# Fitting a minibinder to a Hydra splicing factor

A phenylalanine sits among lysines at one end of this site, an aromatic ring on a largely helical, highly charged surface. The target is splicing factor, arginine/serine-rich 19-like, from Hydra vulgaris, and the sequence may cover only one domain.

Target sequence: MKERSENMGSSKPKSTDYLMRRAKVEEQMKRVLKVYFKNREITKEEYKNILKKAVPQVTLSDSPIIPAKIQSLMTKFVRKCKGQRLREDKKSTKTATKTATKTKKEFAEQQR

Starting binder, 91 residues: QSPKEQLIELFEEFDEYSRQLKEKAKNSPPSKEKRDLLQENENLAEVIRYYKRVLLEAEEEEDEYEDDEFLEYFINYLRNFFRRVRRYLSQ

Co-folded model of the target and the binder:
Amino acid sequence: MKERSENMGSSKPKSTDYLMRRAKVEEQMKRVLKVYFKNREITKEEYKNILKKAVPQVTLSDSPIIPAKIQSLMTKFVRKCKGQRLREDKKSTKTATKTATKTKKEFAEQQR
Amino acid sequence: QSPKEQLIELFEEFDEYSRQLKEKAKNSPPSKEKRDLLQENENLAEVIRYYKRVLLEAEEEEDEYEDDEFLEYFINYLRNFFRRVRRYLSQ
Repeated sequence: MKERSENMGSSKPKSTDYLMRRAKVEEQMKRVLKVYFKNREITKEEYKNILKKAVPQVTLSDSPIIPAKIQSLMTKFVRKCKGQRLREDKKSTKTATKTATKTKKEFAEQQR
Repeated sequence: QSPKEQLIELFEEFDEYSRQLKEKAKNSPPSKEKRDLLQENENLAEVIRYYKRVLLEAEEEEDEYEDDEFLEYFINYLRNFFRRVRRYLSQ
């Protein structure tokens, strides 16, 4: 017979498992994201926001902590941030270019 | 007194509580309470070692720890653990 139940006082027994798992997840995610941050691929705000979203997601999952999967997940978050910035930049640039081109064309035609 | 500063103080307190727990446990008969507290203490020591490195070495802007909700959870957890250790030490 195996007794696995632990009475660790007033704190919930699984709390040290959570703390230990979170520490491991956090360490591995930061290691990958720091490279992206130092290379200026993400901003400080994006770095913090990615960790805020990803650390709890992986910590609360049942999945084993595999460094290659952590790296792949961080790369996906970084690509998402870059894509959002690129779409915002293209949207702003396209609108400004389209407006400037239209105005310039209309002015030139008026002068003729 | 930020949550980060509170937690660092509790890490210092942990060293003393851990020492006292181990000393009493060495002279105590086997029990579930003793075994459970010693195991929890070992787990916490490992977690605290990591967070000491993170919090004390992360003085650069990008390494600033900003999850206050988690820090407050950890603070409350440690305070509860210390209460349980104090209760055990008083036996």

The binder meets the target through its second and third helices and the acidic loop between them. Nothing here is measured: the structures are computed, and every effect on binding is a judgment drawn from how the predicted interface scores.

## Trial 1

The binder takes methionine in place of Val47 and asparagine in place of Tyr51, both in helix 2. Val47 rests on the target's Leu19 and Met20, while Tyr51 lies against its Ala23 and Glu26 and hydrogen-bonds to the latter.

The pair is predicted to destabilize the complex severely, so the start remains the running best. Met47 keeps the valine's partners, but Asn51 only grazes the target's Ala23. The binder shifts, losing salt bridges to the target's Glu27 and Lys38. Asparagine is probably too short to replace the ring, though the methionine may share the blame.

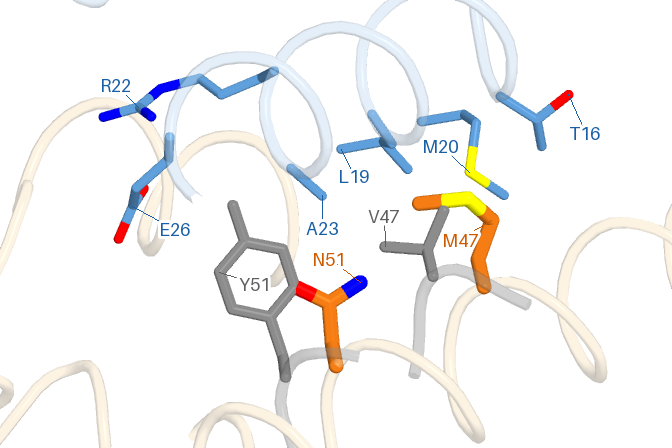
Methionine in place of Val47 and asparagine in place of Tyr51 near the target's Leu19, Met20, Ala23 and Glu26, with old side chains gray, new ones orange and target residues blue. Here and below, any dashes link polar atoms that lie close in one sampled model; the description keeps to bonds found in a majority of the models.

## Trial 2

Helix 3 receives leucine in place of Phe74, which touches the target's Leu19, and serine in place of Arg84, which has no lasting contact.

Together they are predicted to be neutral and are not kept. Leu74 still meets the target's Leu19, and Ser84 stays out of contact. Position 74 seems not to require an aromatic ring.

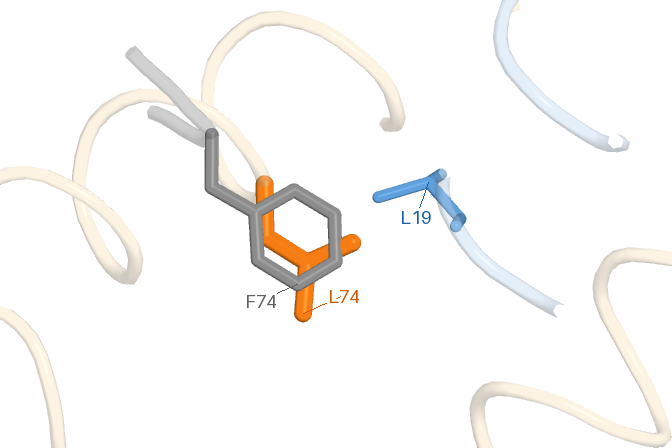
Leucine in place of Phe74 beside the target's Leu19.

## Trial 3

This trial puts valine in place of Glu66 in the loop and glutamate in place of Tyr73 in helix 3. Glu66 forms a salt bridge with the target's Lys48. Tyr73 hydrogen-bonds to the target's Ser15 and leans on its Tyr18 and Leu19.

The design is predicted to bind better and becomes the running best, carrying both edits forward. Val66 only brushes the target's Glu26, and Glu73 hardly reaches its Lys14 and Tyr18. The binder settles differently, with its Tyr50 now hydrogen-bonded to the target's Glu26 and some loop salt bridges gone. Any advantage may lie in this new seating, and neither edit can be credited alone.

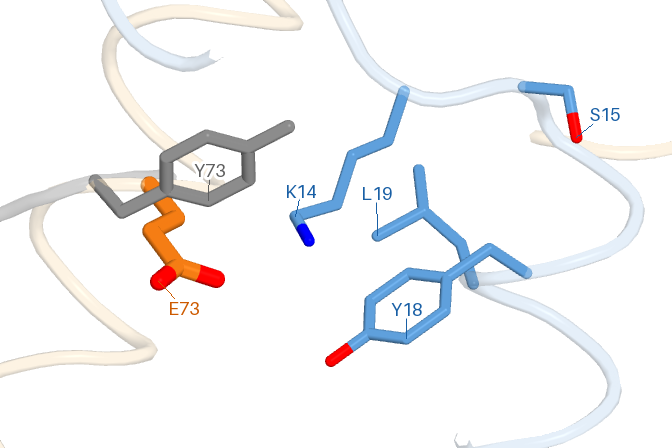
Glutamate in place of Tyr73 with the target's Lys14, Ser15, Tyr18 and Leu19.

## Trial 4

The edits are aspartate in place of Glu64, a loop residue paired with the target's Lys30 and Lys34, and methionine in place of Phe74, which contacts its Leu19.

The ranking holds level, and the running best stands. The shorter Asp64 loses its salt bridges, while the binder's Glu60 and Glu61 gain bridges to the target's Lys38 and Lys44, perhaps in compensation. Met74 maintains the hydrophobic contact.

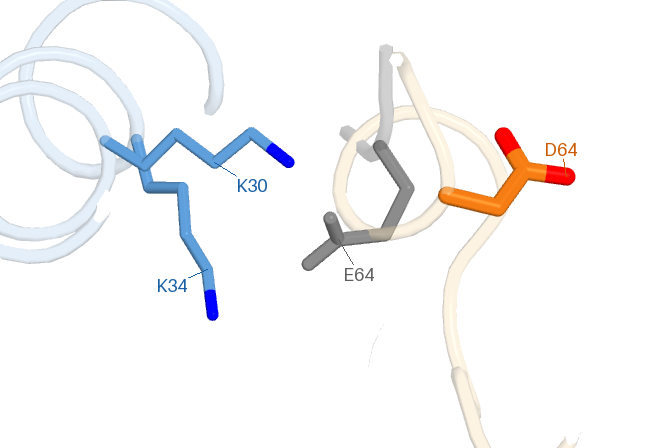
Aspartate in place of Glu64 near the target's Lys30 and Lys34.

## Trial 5

The loop gets glutamine in place of Val66, which just skims the target's Glu26.

This edit is predicted to be deleterious and is dropped. Gln66 finds no stable partner, the binder moves, and its Tyr50 loses the hydrogen bond to the target's Glu26. With so little direct contact, valine may matter because its branched side chain restricts the shape of the loop.

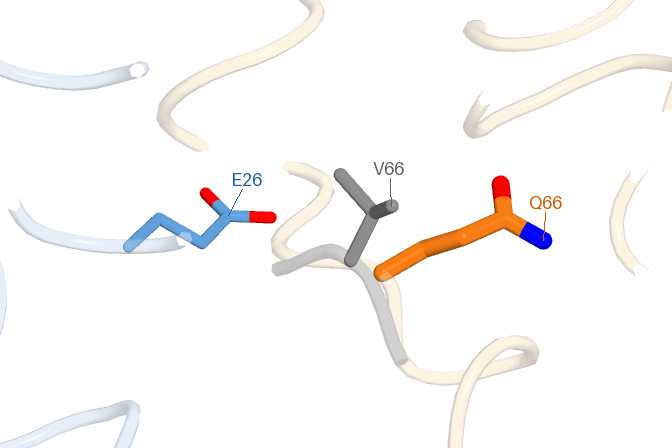
Glutamine in place of Val66 near the target's Glu26.

## Trial 6

Here the binder has tyrosine in place of Glu64 and histidine in place of Phe70. Glu64 bridges to the target's Lys30 and Lys34, and Phe70, in helix 3, covers its Leu19 and Arg22.

Predicted binding is essentially unchanged, and neither edit is kept. Tyr64 merely grazes the target's Lys48, while His70 retains Arg22 but lets go of Leu19. The binder's Asp67 gains a salt bridge to that arginine and loses one to the target's Lys52. Again the charge pairs at position 64 look replaceable.

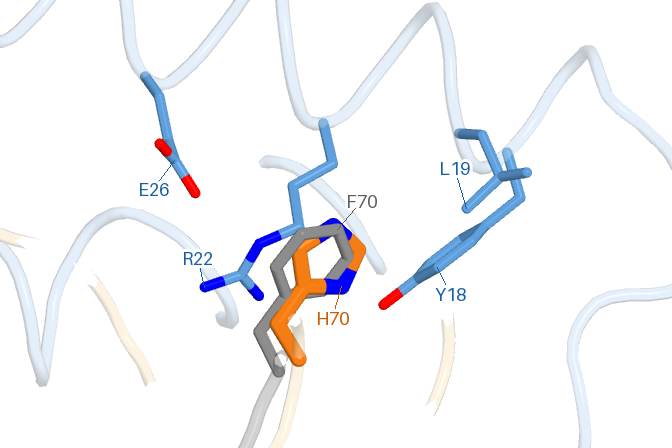
Histidine in place of Phe70 among the target's Tyr18, Leu19, Arg22 and Glu26.

## Trial 7

Helix 2 takes phenylalanine in place of Glu46, which has only a faint contact with the target's Met20.

The variant ranks about the same and is set aside. Phe46 lies against the target's Met20 and Lys24, whose long side chains suit a ring. This patch may be too peripheral for the added contact to count.

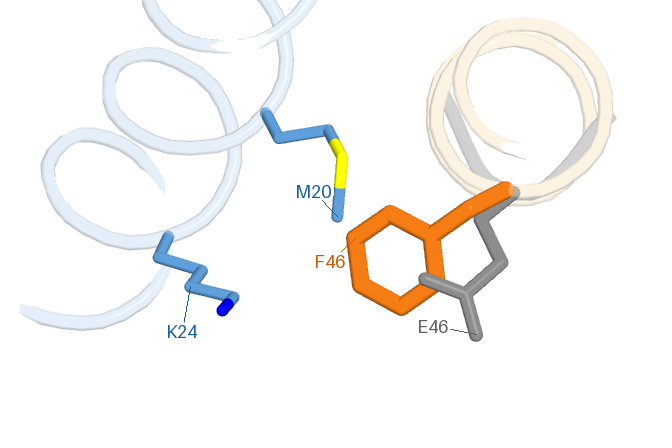
Phenylalanine in place of Glu46 beside the target's Met20 and Lys24.

## Trial 8

In helix 1, the edit is arginine in place of Glu16, a residue with no sustained target contact.

The charge reversal is predicted to be neutral, leaving the running best as it is. Arg16 also stays clear of the target, which probably explains the indifference.

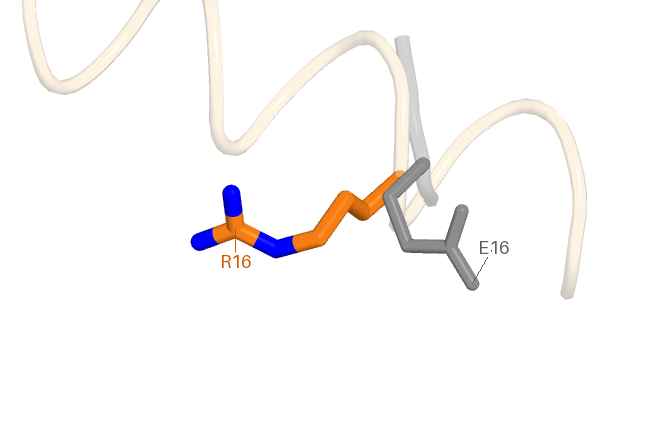
Arginine in place of Glu16, with no target residue close enough to draw.

## Trial 9

The binder carries phenylalanine in place of Arg53 and proline in place of Val66. Arg53, in helix 2, forms a salt bridge with the target's Glu27, and Val66 lightly touches its Glu26.

The combination ranks lower and is discarded. Phe53 makes no lasting contact, Pro66 still only skims the target's Glu26, and the binder slides so that its loop changes partners. The lost salt bridge, a loop constrained by proline, or both could be responsible.

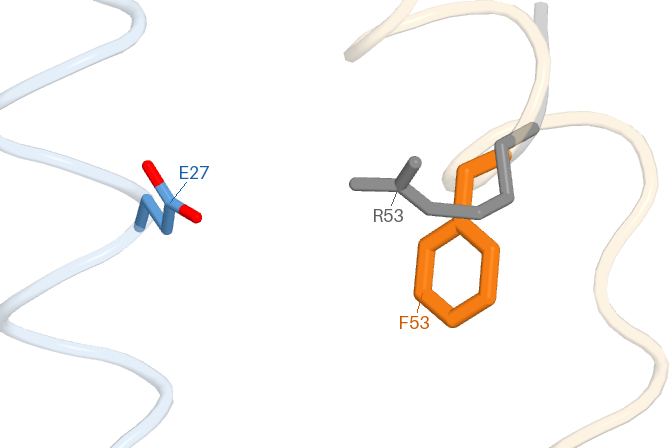
Phenylalanine in place of Arg53 near the target's Glu27.

## Trial 10

The loop receives leucine in place of Glu62, which lies on the target's Phe37.

Leucine is predicted to stabilize the complex, and this design is the new running best. Leu62 nestles against the target's Phe37, Lys44 and Tyr47, and its backbone hydrogen-bonds to that tyrosine. Nearby, the binder's Glu60 and Glu61 gain salt bridges to the target's Lys38 and Lys44. Aromatic rings and the hydrocarbon stem of a lysine likely accommodate a nonpolar side chain more readily than a carboxylate.

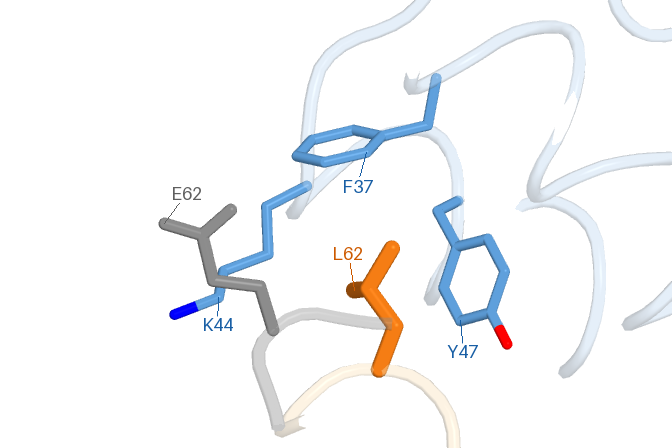
Leucine in place of Glu62 with the target's Phe37, Lys44 and Tyr47.

## Trial 11

Next comes proline in place of Leu62, the residue set against the target's Phe37, Lys44 and Tyr47.

The design ranks neither higher nor lower, so leucine stays. Pro62 keeps both aromatic partners but gives up the lysine contact and the backbone hydrogen bond. Nonpolar contact with the rings thus appears to be what matters most here.

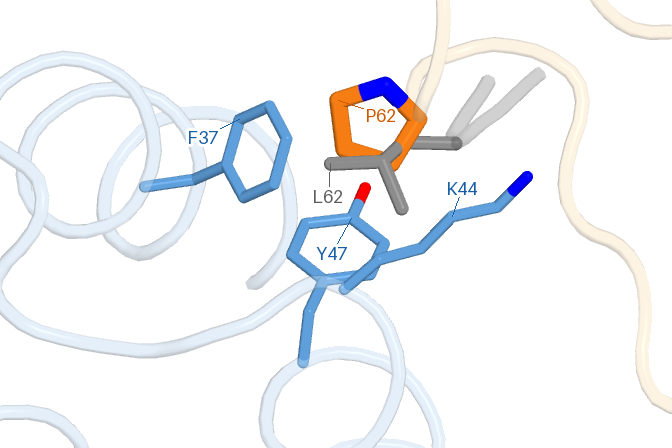
Proline in place of Leu62 with the target's Phe37, Lys44 and Tyr47.

## Trial 12

The edits are proline in place of Tyr65 and leucine in place of Phe74. In the running best, the loop's Tyr65 lies across the target's Tyr47, Lys48 and Leu51, with its backbone hydrogen-bonded to Lys30. Phe74 meets the target's Leu19.

This design is predicted to bind far worse and is not kept. Pro65 has no stable contact, whereas Leu74 preserves the old one. Since leucine was tolerated in trial 2, suspicion falls on the proline.

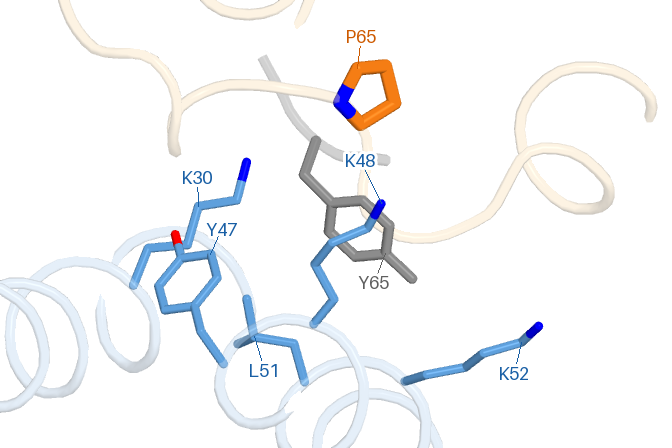
Proline in place of Tyr65 near the target's Lys30, Tyr47, Lys48, Leu51 and Lys52.

## Trial 13

Near the end of helix 3, the binder takes isoleucine in place of Leu89, which makes no regular contact with the target.

No real change in binding is predicted, and the running best stands. Ile89 is likewise out of contact, and a similar side chain there probably disturbs little.

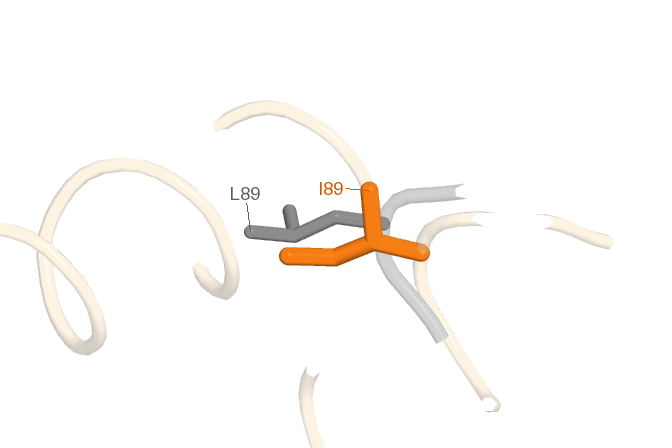
Isoleucine in place of Leu89, with no target residue near enough to show.

## Trial 14

The loop gets proline in place of both Leu62 and Tyr65. Leu62 touches the target's Phe37, Lys44 and Tyr47, and Tyr65 its Lys30, Tyr47, Lys48 and Leu51.

The result ranks far lower and is dropped. Pro62 holds on to the aromatic rings, but Pro65 is left without a partner, and salt bridges to the target's Lys44 and Lys52 disappear. Pro62 alone was neutral, which again points to position 65.

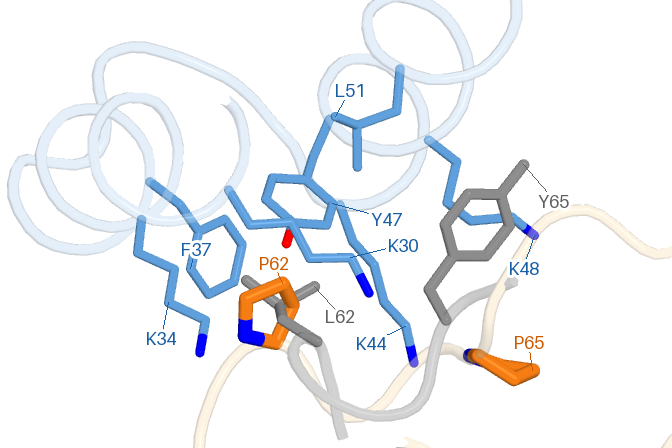
Prolines in place of Leu62 and Tyr65 near the target's Lys30, Phe37, Lys44, Tyr47, Lys48 and Leu51.

## Trial 15

This trial combines alanine in place of Ile8, which has no lasting target contact in helix 1, with phenylalanine in place of Glu46, which grazes the target's Met20.

The pair is predicted to be neutral and is not carried forward. Ala8 stays off the interface, and Phe46 again settles on the target's Met20 and Lys24. As in trial 7, that extra contact brings no evident gain.

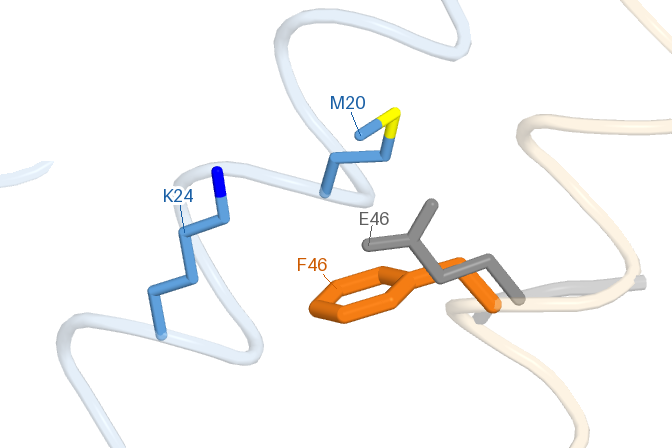
Phenylalanine in place of Glu46 against the target's Met20 and Lys24.

## Trial 16

The binder has serine in place of Leu62 and leucine in place of Glu73. Leu62 sits on the target's Phe37, Lys44 and Tyr47, while Glu73 now rests against its Lys12 and Pro13.

These edits are predicted to destabilize the complex, and both are set aside. Ser62 loses hold of the target, Leu73 scarcely reaches its Leu19, and the loop rearranges. A small polar residue plausibly cannot cover the aromatic patch, although the edit at position 73 may contribute too.

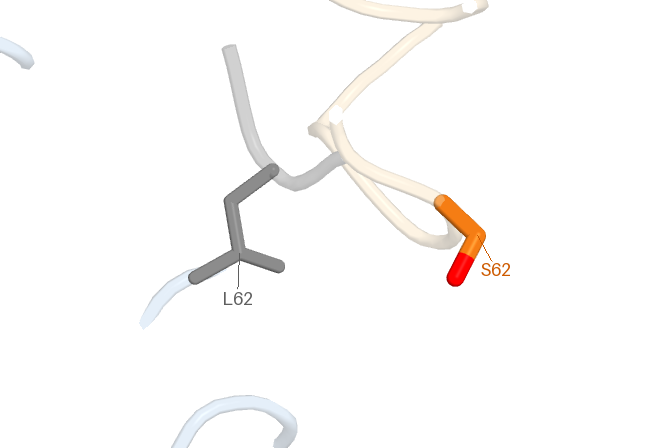
Serine in place of Leu62, with the old binder laid onto the new pose and no target residue close enough to draw.

## Trial 17

The single edit is proline in place of Tyr65, whose ring lies on the target's Tyr47, Lys48 and Leu51 and whose backbone bonds to its Lys30.

The design ranks far worse, and the running best is unchanged. Pro65 only brushes the target's Glu26 and Lys30. This edit alone is therefore enough for a large predicted loss, in keeping with trials 12 and 14. Proline removes the aromatic ring and also constrains the backbone, and either could be the cause.

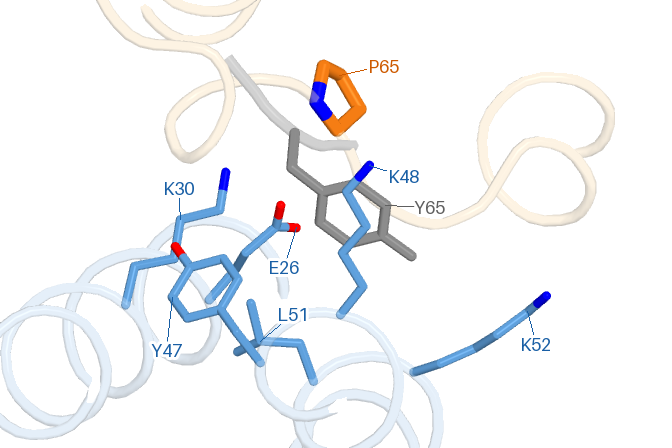
Proline in place of Tyr65 near the target's Glu26, Lys30, Tyr47, Lys48, Leu51 and Lys52.

## The final design

The best design overall comes from trial 10, with leucine in place of Glu62, valine in place of Glu66 and glutamate in place of Tyr73. It ranks far higher than the start, and its interface is predicted with confidence.

Final sequence: QSPKEQLIELFEEFDEYSRQLKEKAKNSPPSKEKRDLLQENENLAEVIRYYKRVLLEAEEELDEYVDDEFLEEFINYLRNFFRRVRRYLSQ

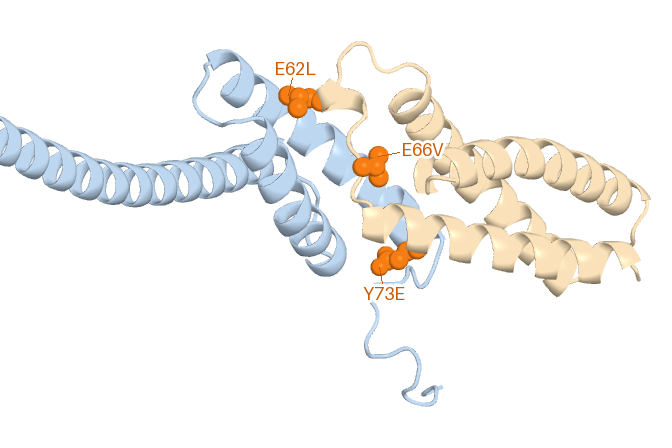
The whole final complex, with the target pale blue, the binder pale orange and the side chains that differ from the start as orange spheres.

## What this target wants

The predictions favor a loop that brings nonpolar side chains to the target's Phe37, Tyr47 and Leu51. Leucine or proline suits binder position 62, and tyrosine is best retained at 65. Valine is preferred to glutamine at 66, possibly for loop shape. Around these, the binder's Glu60, Glu61, Asp63 and Asp67 pair with the target's Lys38, Lys44, Lys34 and Lys52, although such bridges often come and go with little predicted effect.

On the helices, the binder's Val47, Phe70, Phe74 and Tyr77 gather around the target's Leu19, with leucine or methionine also tolerated at 74. The binder's Asn43 hydrogen-bonds to the target's Thr16, Tyr50 and Tyr51 to its Glu26, and Arg53 pairs with its Glu27. Of these polar contacts, positions 51 and 53 are edited only alongside other residues, and 43 and 50 are untested.

The predictions weigh most clearly against proline at binder position 65 and against the pairing of Met47 with Asn51. They also disfavor glutamine at 66, Phe53 with Pro66, and Ser62 with Leu73. Neither a ring at position 46 nor the edits away from the interface offer a predicted gain.